The target is a carrier domain-containing protein from Mycobacteriaceae.

Target sequence: MNPIVLKFVRRRVPDAEVADFDKAIWDLDLDSLDIAEMVEVLEQEFSVNADLEKVDDCTSPAQIKDYFRALIGTE

Starting nanobody, numbered sequentially along the chain: QVQLQESGGGLVQPGGSLRLSCAASGTTVGSIFMGWYRQAPGKERELVASINSYGMIGYAESVEGRFTISRDNVKNTLYLQMNSLKPEDTAMYYCRDLRTKSWGQGTQVTVSS

Backbone model:
Amino acid sequence: MNPIVLKFVRRRVPDAEVADFDKAIWDLDLDSLDIAEMVEVLEQEFSVNADLEKVDDCTSPAQIKDYFRALIGTE
Amino acid sequence: QVQLQESGGGLVQPGGSLRLSCAASGTTVGSIFMGWYRQAPGKERELVASINSYGMIGYAESVEGRFTISRDNVKNTLYLQMNSLKPEDTAMYYCRDLRTKSWGQGTQVTVSS
């Protein structure tokens, strides 16, 4: 899932790396449309259904990744 | 059970304005992640504007500066103010509750001289 998340972060921060996923969504200049589109792509790729209210509780791309990891059931 | 009813579409000349409304029931628009999508003939639905549960707003690049999303918690209604309309904005416009994945029925916007 890192390639998908990195693609969306790089729309705002072209030089972003996976280490930047711990930064706040605000600090990466992501907006709600970026987040909604990323979620749609992740849902399709992994065949899961995300709750956007829980996504809104996430403050960083790393936390969004962790939420999707739990949905997929990967440990 | 969430129900969404769009209205305010119509025929307008290029450069004109329309205000779309999405009346909601079974949910409170002021506290959920919502968005406006559009679908032109032969194309996939695309998200053009969104507002999340705490008020973060985003726009597609093609509409930024021309469209404004807002909501009225008293009327429980989501709005899309569309200014400086172009022929390429012609589409069926849908509001969506992104929390429940619920769709409205759509309202047609046609921009033609």
């Amino acid at each position: 899932m890192n390639p998908i998340v990195l693609k969306f972060v790089r729309r705002r921060v072209p030089d972003a790396e996976v280490a930047d996923f711990d930064k706040a969504i605000w600090d990466l200049d992501l907006d709600s449309l970026d987040i909604a589109e990323m979620v749609e792509v992740l849902e399709q790729e992994f065949s899961v259904n995300a709750d956007l209210e829980k996504v809104d509780d996430c403050t960083s791309p790393a936390q969004i990744k962790d939420y999707f990891r739990a949905l997929i059931g990967t440990e | 059970q969430v129900q969404l009813q769009e209205s305010g579409g119509g025929l307008v000349q290029p450069g004109g304005s329309l205000r779309l409304s999405c009346a909601a029931s079974g949910t409170t628009v002021g506290s959920i992640f919502m968005g406006w999508y559009r679908q032109a003939p032969g194309k996939e639905r695309e998200l053009v504007a969104s507002i999340n549960s705490y008020g973060m707003i985003g726009y597609a690049e093609s509409v930024e500066g021309r469209f404004t999303i807002s909501r009225d918690n008293v009327k429980n209604t989501l709005y899309l103010q569309m200014n400086s309309l172009k022929p390429e904005d012609t589409a069926m416009y849908y509001c969506r509750d992104l929390r429940t994945k619920s769709w409205g029925q759509g309202t047609q916007v046609t921009v033609s001289s």

All structures here, and all gains, losses and unchanged outcomes, are computed estimates rather than measurements.

The first mutant of the binder, p.Tyr54Arg/p.Lys101Arg, ranks lower than the starting design. In CDR2, Tyr54 rests against the target's Asp56, whereas Arg54 hydrogen-bonds to that residue's backbone and forms a salt bridge with target Asp57. In CDR3, Arg101 keeps the lysine's salt bridge to target Glu43 and adds a hydrogen bond to the backbone of target Ala50. These contacts look well suited to an acidic surface and do not explain the drop.

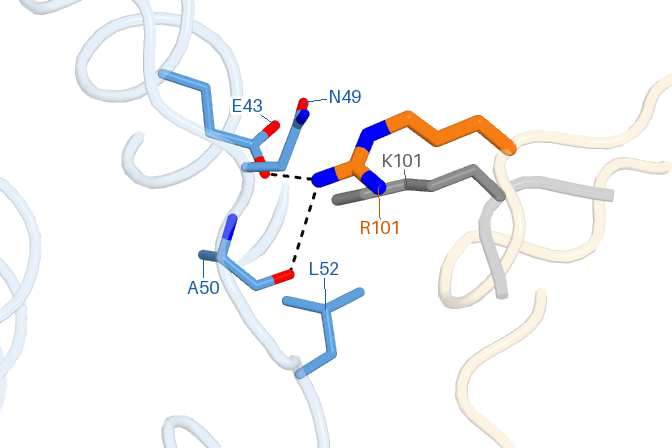
Binder substitution p.Lys101Arg near target Glu43 and Ala50, with the old side chain in gray, the new one in orange and target residues in blue. Here and below, any dashes link polar atoms that lie close in one sampled model; some don't hold up in repeat predictions, and the text doesn't count them.

Again made from the starting design, p.Ser53Gly/p.Lys101Glu is predicted to bind much more weakly. Glycine keeps the backbone hydrogen bond from binder position 53 to target Asp56 but loses the one made by the serine hydroxyl. Glu101 gives up the salt bridge to target Glu43, whose charge it now shares, and finds no stable partner. Either loss could matter, and a new hydrogen bond from binder Tyr54 to target Asp57 apparently does not compensate.

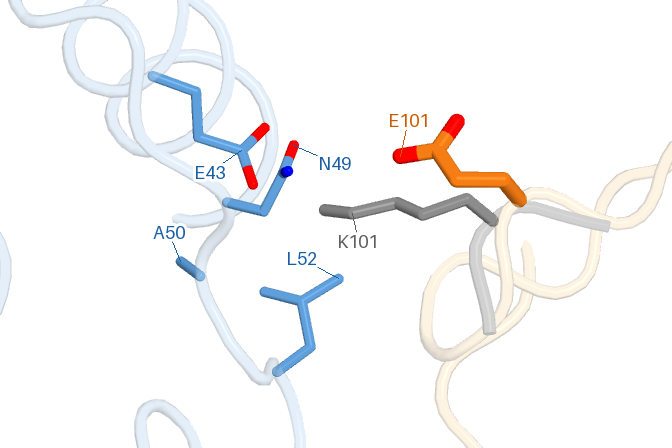
Binder substitution p.Lys101Glu, with target Glu43, Asn49, Ala50 and Leu52.

The substitution p.Arg99Gln is predicted to improve binding and is carried forward. The binder's Arg99 lies against target Glu53, while glutamine hydrogen-bonds to target Asp51 and the backbone of Leu52 and Glu53. Its shorter, neutral side chain can both donate and accept hydrogen bonds, which may suit this stretch of backbone. Elsewhere, binder Lys101 gains a hydrogen bond to target Asn49, and binder Tyr37 and Arg96 lose their links to target Glu40.

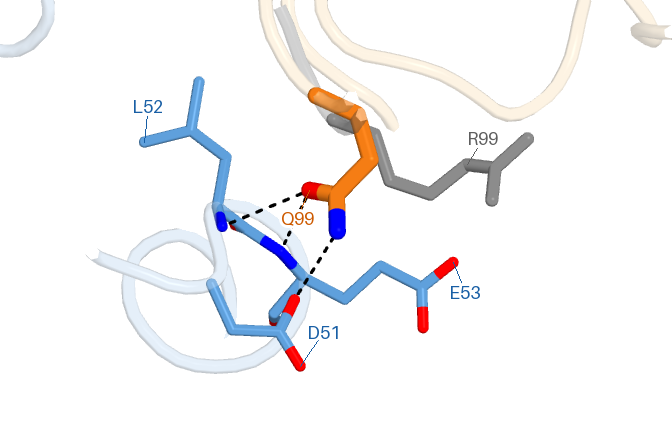
Binder substitution p.Arg99Gln beside target Asp51, Leu52 and Glu53.

On this new background, p.Ser50Gly ranks far lower. The hydroxyl of binder Ser50 hydrogen-bonds to target Ser32 and the backbone of target Leu33, and glycine retains only a backbone bond to the former. Binder Asn52 also loses its hydrogen bond to target Asp56, although the links to target Glu40 return. Since nothing else is substituted, the serine itself appears important, probably because its hydroxyl helps seat CDR2.

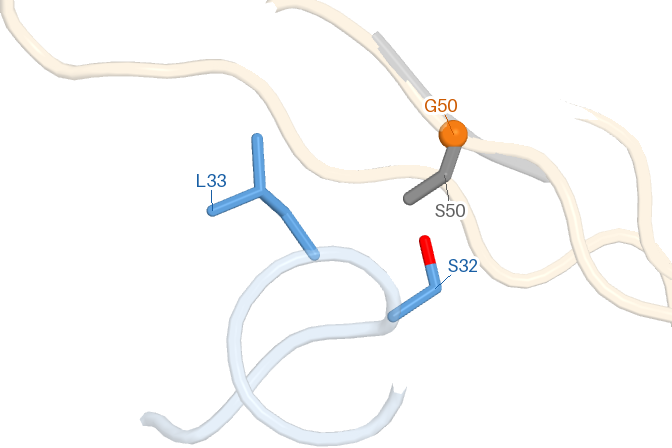
Binder substitution p.Ser50Gly next to target Ser32 and Leu33.

With p.Phe33Met/p.Asn52Tyr, the nanobody is predicted to bind far more weakly. Phe33, in CDR1, spans the target's Ser32, Ala36, Leu52 and Asp56, but methionine reaches only Ala36 and Leu52. The binder's Tyr52 lies against target Ser32, Ile35 and Asp56, bonding to the aspartate's backbone where asparagine bonded to its side chain. Binder Ser53 loses its backbone bond to that aspartate too. Reduced coverage or a CDR2 displaced by the larger ring could be responsible.

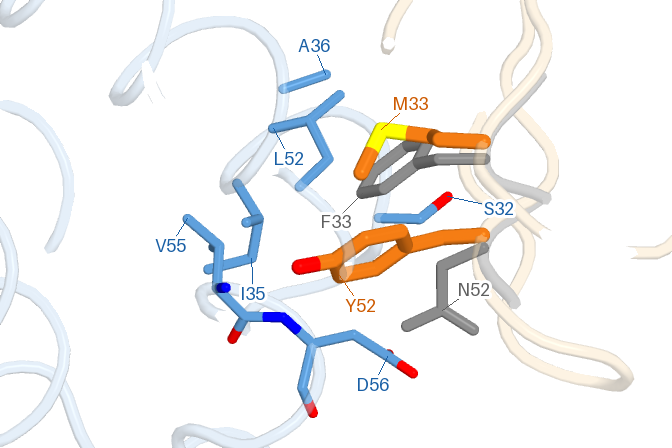
Binder substitutions p.Phe33Met/p.Asn52Tyr among target Ser32, Ile35, Ala36, Leu52 and Asp56.

Next, p.Leu98Phe is predicted to impair binding. The binder's Leu98 only grazes target Ala36 and Leu52, and phenylalanine makes firmer contact with the alanine. Binder Arg96 regains its salt bridge, but binder Gln99 loses its hydrogen bond to the target's Glu53 backbone, and binder Lys101 its bond to target Asn49. The ring may gain its contact by disturbing its CDR3 neighbours.

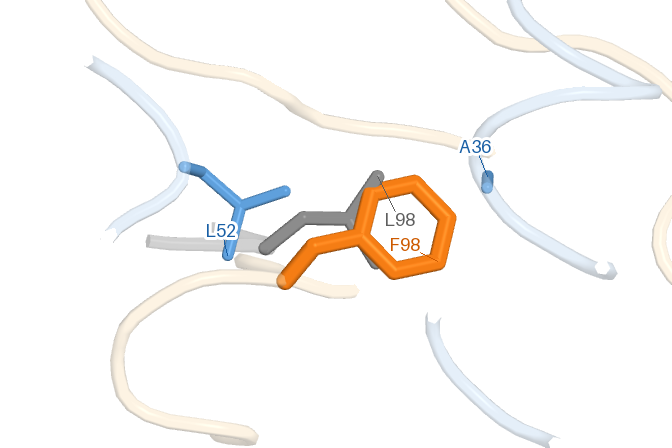
Binder substitution p.Leu98Phe, with target Ala36 and Leu52.

The mutant p.Ser53Glu/p.Leu98Ile ranks lower than the best design so far. Binder position 53 trades its hydrogen bonds to target Asp56 for a negative charge close to the target's Glu53, Asp56 and Asp57. Binder Ile98 settles against target Leu52, while its neighbour Gln99 again loses a bond to the target backbone. Charge repulsion is a plausible cause, though the pair does not isolate it.

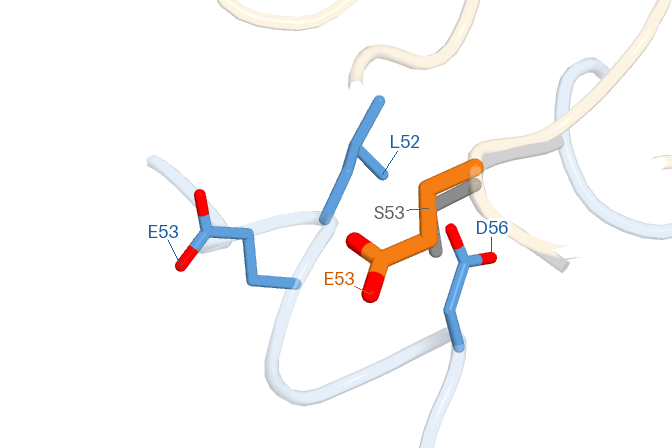
Binder substitution p.Ser53Glu near target Leu52, Glu53 and Asp56.

The substitution p.Ile57Val leaves predicted binding about the same and is not kept. Both side chains only brush the target's Asp31 and Ser32, so trimming a carbon probably removes little from the interface.

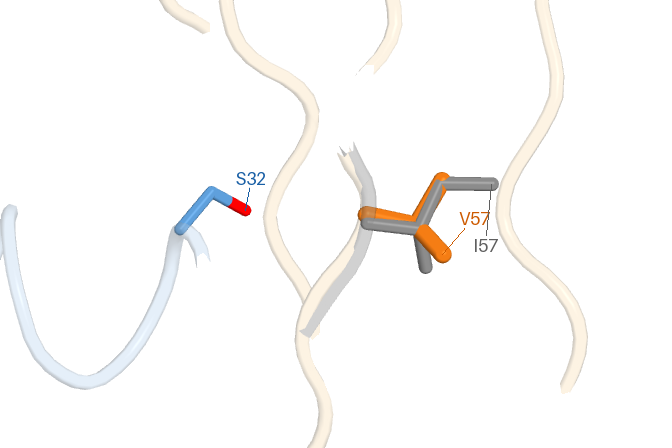
Binder substitution p.Ile57Val beside target Ser32.

The pair p.Phe33Ser/p.Lys101Asn is predicted to impair binding severely. It removes both the ring that covers target Ala36 and Leu52 and the positive charge that pairs with target Glu43. The mutant cannot be placed reliably on the target, so its new contacts are unknown, as is each substitution's share of the loss.

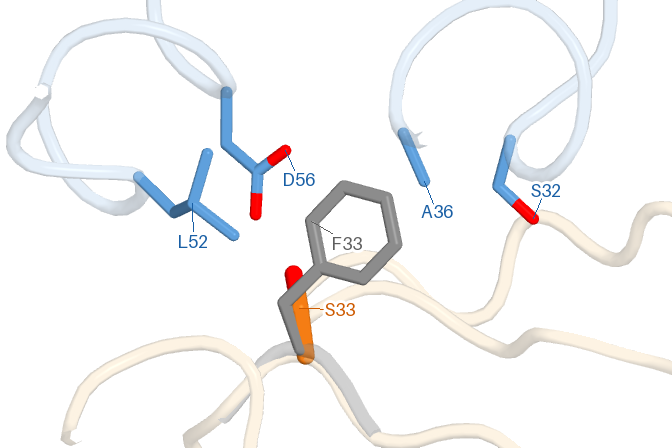
Binder substitution p.Phe33Ser, overlaid on the earlier design's pose, with target Ser32, Ala36, Leu52 and Asp56.

The mutant p.Phe33Asp/p.Leu98Pro ranks far lower. Its modelled position is also too uncertain to read contacts from. In the earlier arrangement, the binder's Asp33 would bring a negative charge to a partly nonpolar patch beside target Asp56. Proline, which restricts the backbone, might also reshape CDR3.

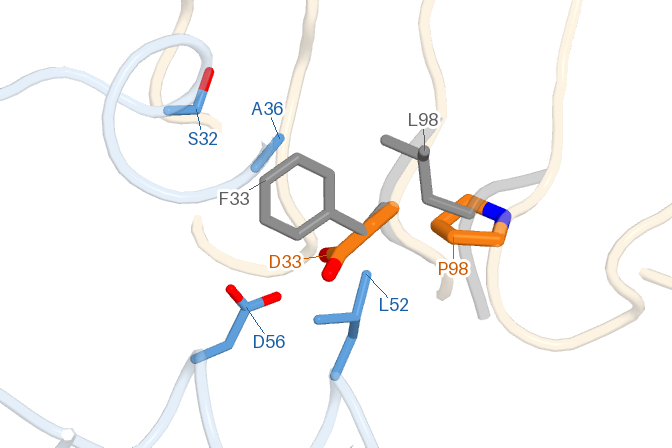
Binder substitutions p.Phe33Asp/p.Leu98Pro, overlaid on the earlier design's pose, with target Ser32, Ala36, Leu52 and Asp56.

On its own, p.Gly58Asn is predicted to make the nanobody bind much more weakly. The backbone of binder Gly58 hydrogen-bonds to target Ser32, and with asparagine no dependable arrangement of the complex emerges. Glycine has no side chain and permits a very close approach, so there may be too little room here for anything larger.

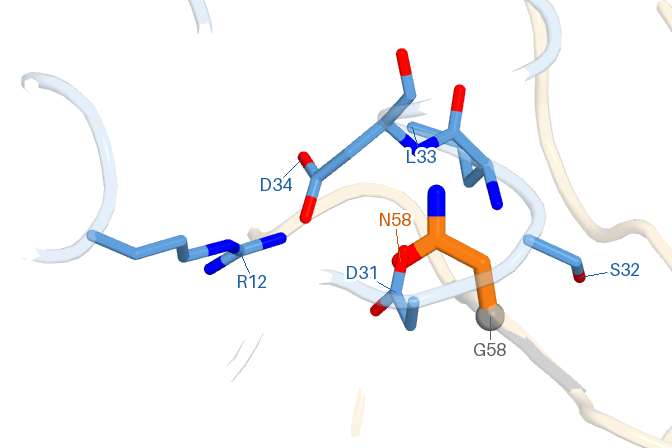
Binder substitution p.Gly58Asn, overlaid on the earlier design's pose, near target Asp31, Ser32 and Leu33.

The mutant p.Phe33Tyr/p.Tyr54Lys is predicted to bind more tightly and becomes the best design so far. Binder Tyr33 preserves the phenylalanine's ring contacts and adds hydrogen bonds to the backbone of target Ser32 and Ala36. Binder Lys54 lies along target Asp56 and Asp57, replacing the tyrosine's hydrogen bond to Asp57 with a salt bridge. CDR3 adjusts as well: Gln99 exchanges its bonds to target Asp51 and Glu53 for one to the target's Ala50 backbone, and binder Lys101 releases target Asn49. Both the added hydroxyl and the added charge suit their surroundings, and either could drive the gain.

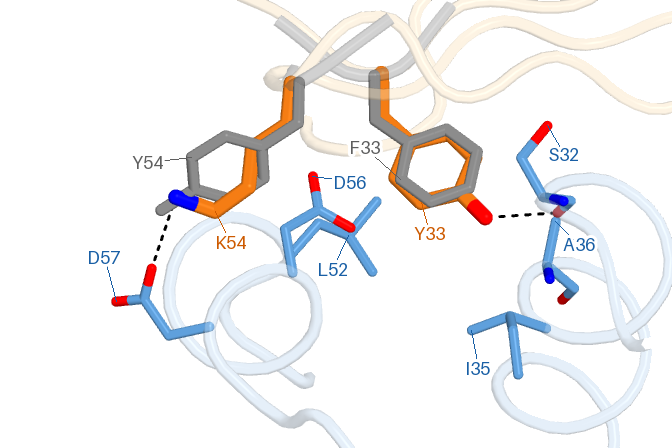
Binder substitutions p.Phe33Tyr/p.Tyr54Lys, with target Ser32, Ala36, Leu52, Asp56 and Asp57.

Adding p.Ile32Ser/p.Ile57Leu gives a design that ranks higher, and both substitutions are kept. Binder position 32 has no lasting contact with the target before or after. Binder Leu57, unlike the loosely touching isoleucine, hydrogen-bonds through its backbone to target Ser32, and the backbone of binder Tyr59 gains a bond to target Asp31. Leucine branches farther from the main chain than isoleucine or valine, which may let this strand sit closer. An indirect contribution from binder position 32 remains possible.

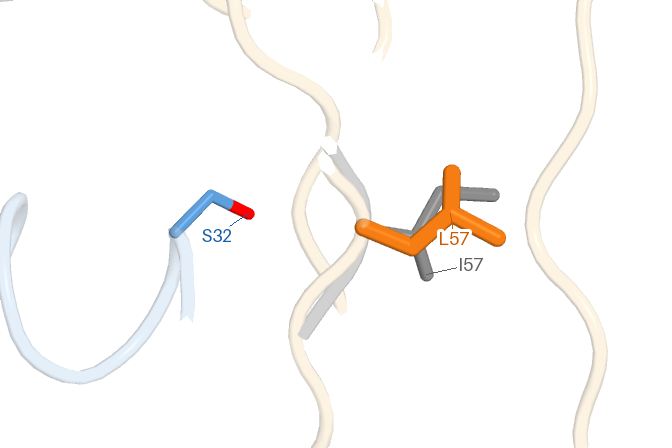
Binder substitution p.Ile57Leu next to target Ser32.

The combination p.Tyr33Asn/p.Leu57Ile ranks about level with the best design so far and is not adopted. Binder Asn33 gives up the tyrosine's bonds to the target backbone, but still touches target Leu52 and hydrogen-bonds to target Asp56. Binder Ile57 returns to glancing contact with target Asp31 and Ser32. The contacts do not explain why these losses cost so little, and the result cautions against treating either the ring or the leucine as indispensable.

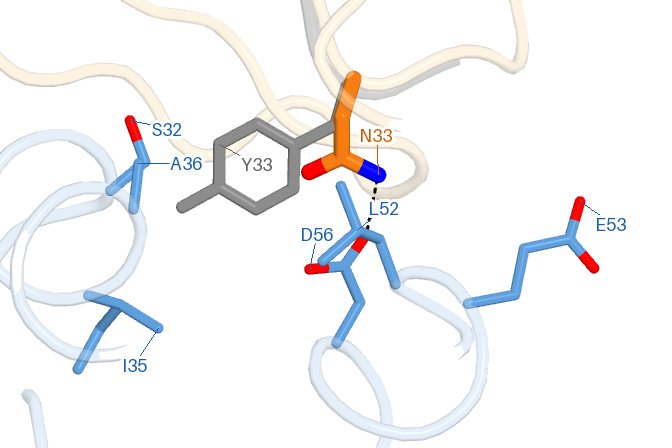
Binder substitution p.Tyr33Asn among target Ser32, Ala36, Leu52 and Asp56.

Together, p.Met56Ser/p.Lys101His are predicted to impair binding. Binder Ser56 keeps a backbone bond to target Ser32 but lacks the methionine's side-chain contact with target Asp31 and Ser32, and neighbouring binder Leu57 loses a hydrogen bond. His101, shorter than lysine and mostly uncharged at neutral pH, hardly reaches target Glu43. The missing salt bridge is a likely contributor, although the CDR2 changes may also count.

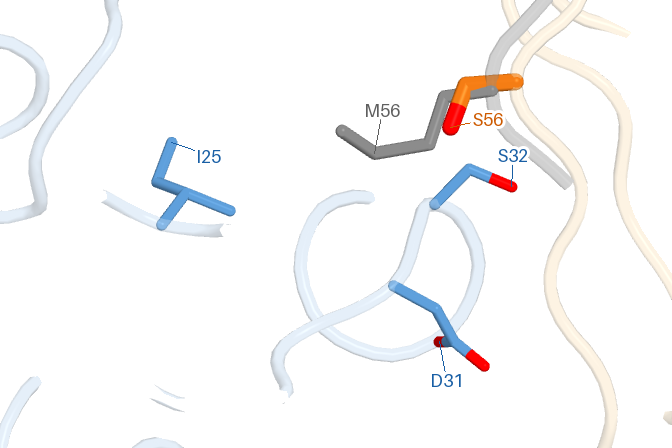
Binder substitution p.Met56Ser near target Ile25, Asp31 and Ser32.

The mutant p.Tyr33Phe/p.Gln99Tyr is predicted to bind more weakly. Binder Phe33 keeps the ring contacts without the hydroxyl's hydrogen bonds. Binder Tyr99 loses the glutamine's bonds to the backbone of target Ala50 and Leu52, and instead lies across target Leu52, Glu53 and Asp56. It hydrogen-bonds to that aspartate, while binder Asn52 and Ser53 each lose a bond to it. The new tyrosine may therefore compete with CDR2 for the same partner.

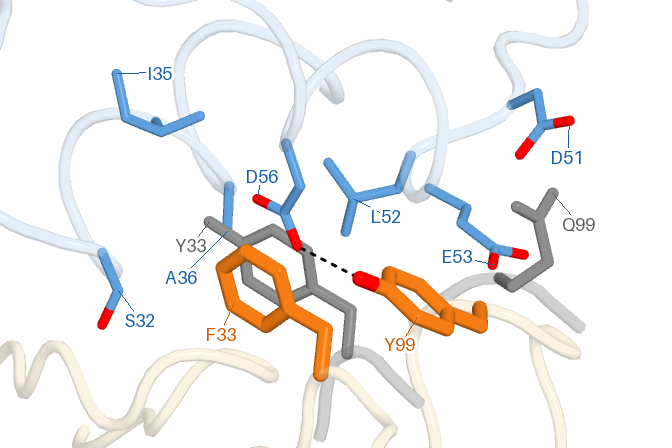
Binder substitutions p.Tyr33Phe/p.Gln99Tyr, with target Ser32, Ala36, Leu52, Glu53 and Asp56.

With p.Ser50His/p.Ser53His, the design ranks far lower. Binder His50 still hydrogen-bonds to target Ser32 and now presses against target Leu33 and Ala36, but the serine's bonds involving backbone atoms are gone. Binder His53 similarly keeps a side-chain bond to target Asp56 and loses the backbone one. Binder Tyr33 shifts its hydrogen bonds to target Leu52 and Asp56, suggesting that the bulkier rings disturb a close fit.

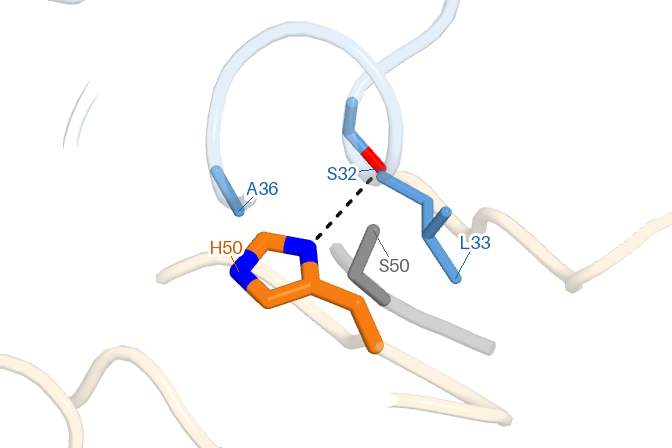
Binder substitution p.Ser50His beside target Ser32, Leu33 and Ala36.

The pair p.Tyr33Phe/p.Gly58Ser is predicted to impair binding greatly. Binder position 33 again loses its hydroxyl bonds. Binder Ser58 touches target Asp31, Ser32 and Leu33 and hydrogen-bonds to that serine, but binder Ser50 loses bonds to target Ser32 and Leu33, and binder Asn52 its bond to target Asp56. Crowding at position 58 would fit both this result and the asparagine mutant, although the missing hydroxyl may contribute.

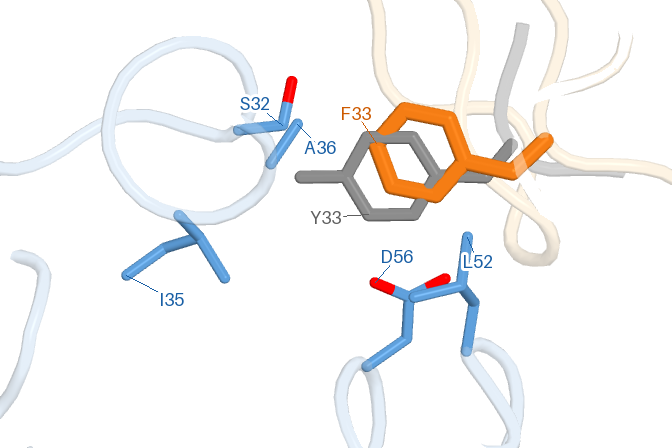
Binder substitution p.Tyr33Phe near target Ser32, Ala36, Leu52 and Asp56.

The substitution p.Met56Phe makes little difference to predicted binding, so methionine stays. Phenylalanine loses the side-chain contact with target Asp31 and Ser32 but retains the backbone hydrogen bond to the latter. The backbone may thus matter more than the side chain here, which hints that His101 was the costlier half of p.Met56Ser/p.Lys101His.

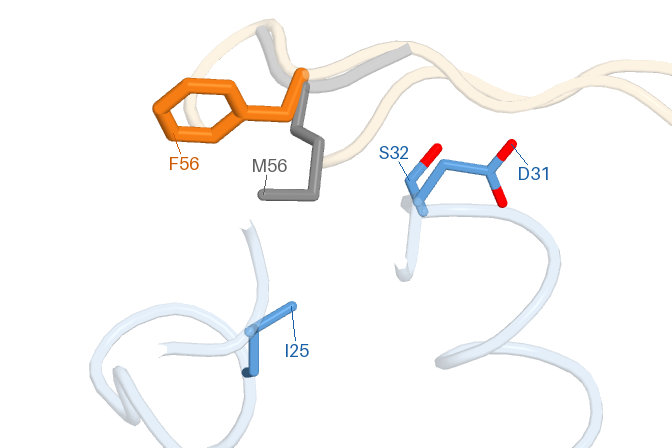
Binder substitution p.Met56Phe, with target Ile25, Asp31 and Ser32.

The best design overall carries p.Ile32Ser/p.Phe33Tyr/p.Tyr54Lys/p.Ile57Leu/p.Arg99Gln. It ranks far higher than the starting nanobody, and its interface is predicted with confidence.

Final sequence: QVQLQESGGGLVQPGGSLRLSCAASGTTVGSSYMGWYRQAPGKERELVASINSKGMLGYAESVEGRFTISRDNVKNTLYLQMNSLKPEDTAMYYCRDLQTKSWGQGTQVTVSS

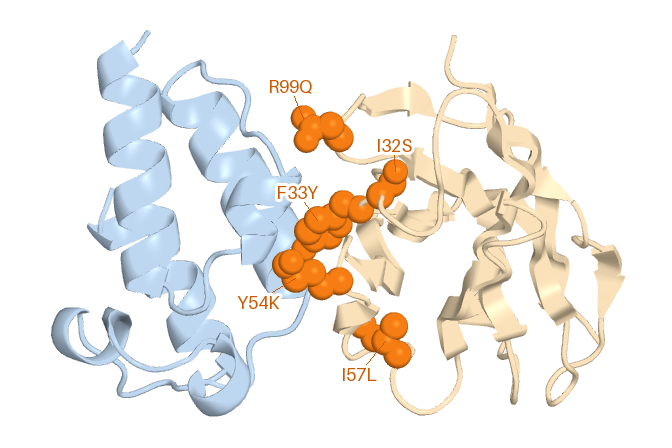
The whole final complex, with the target in pale blue, the binder in pale orange and the side chains that differ from the start as orange spheres.

The predictions favor a binder that fits closely around the target's Asp31, Ser32 and Leu33, largely through backbone hydrogen bonds from binder positions 56 to 59. The clearest preferences, each shown by a single substitution, are the small hydroxyl side chain of binder Ser50 and glycine at 58, while positions 56 and 57 tolerate some hydrophobic exchanges. At binder position 33, tyrosine both covers target Ala36 and Leu52 and bonds to the target backbone. Asparagine is tolerated there in one pairing, whereas mutants containing methionine, serine or aspartate rank far lower.

Along the target's acidic surface, the predictions favor compact polar residues at binder positions 52 and 53 for target Asp56, and lysines at 54 and 101 for target Asp57 and Glu43, although this evidence comes from paired substitutions. Glutamine at binder position 99, which bonds to the target backbone around Leu52, is the only substitution predicted to help when tested alone. Binder Leu47 and Arg96 meet target Leu33 and Glu40 in the final design, but neither is tested by substitution.

The predictions argue against negative charge at binder positions 33, 53 and 101, and against added bulk at 50, 52, 53, 58 and 98. Against this target, they tend to favor new contacts that leave the hydrogen bonds to its Ser32 and Asp56 intact.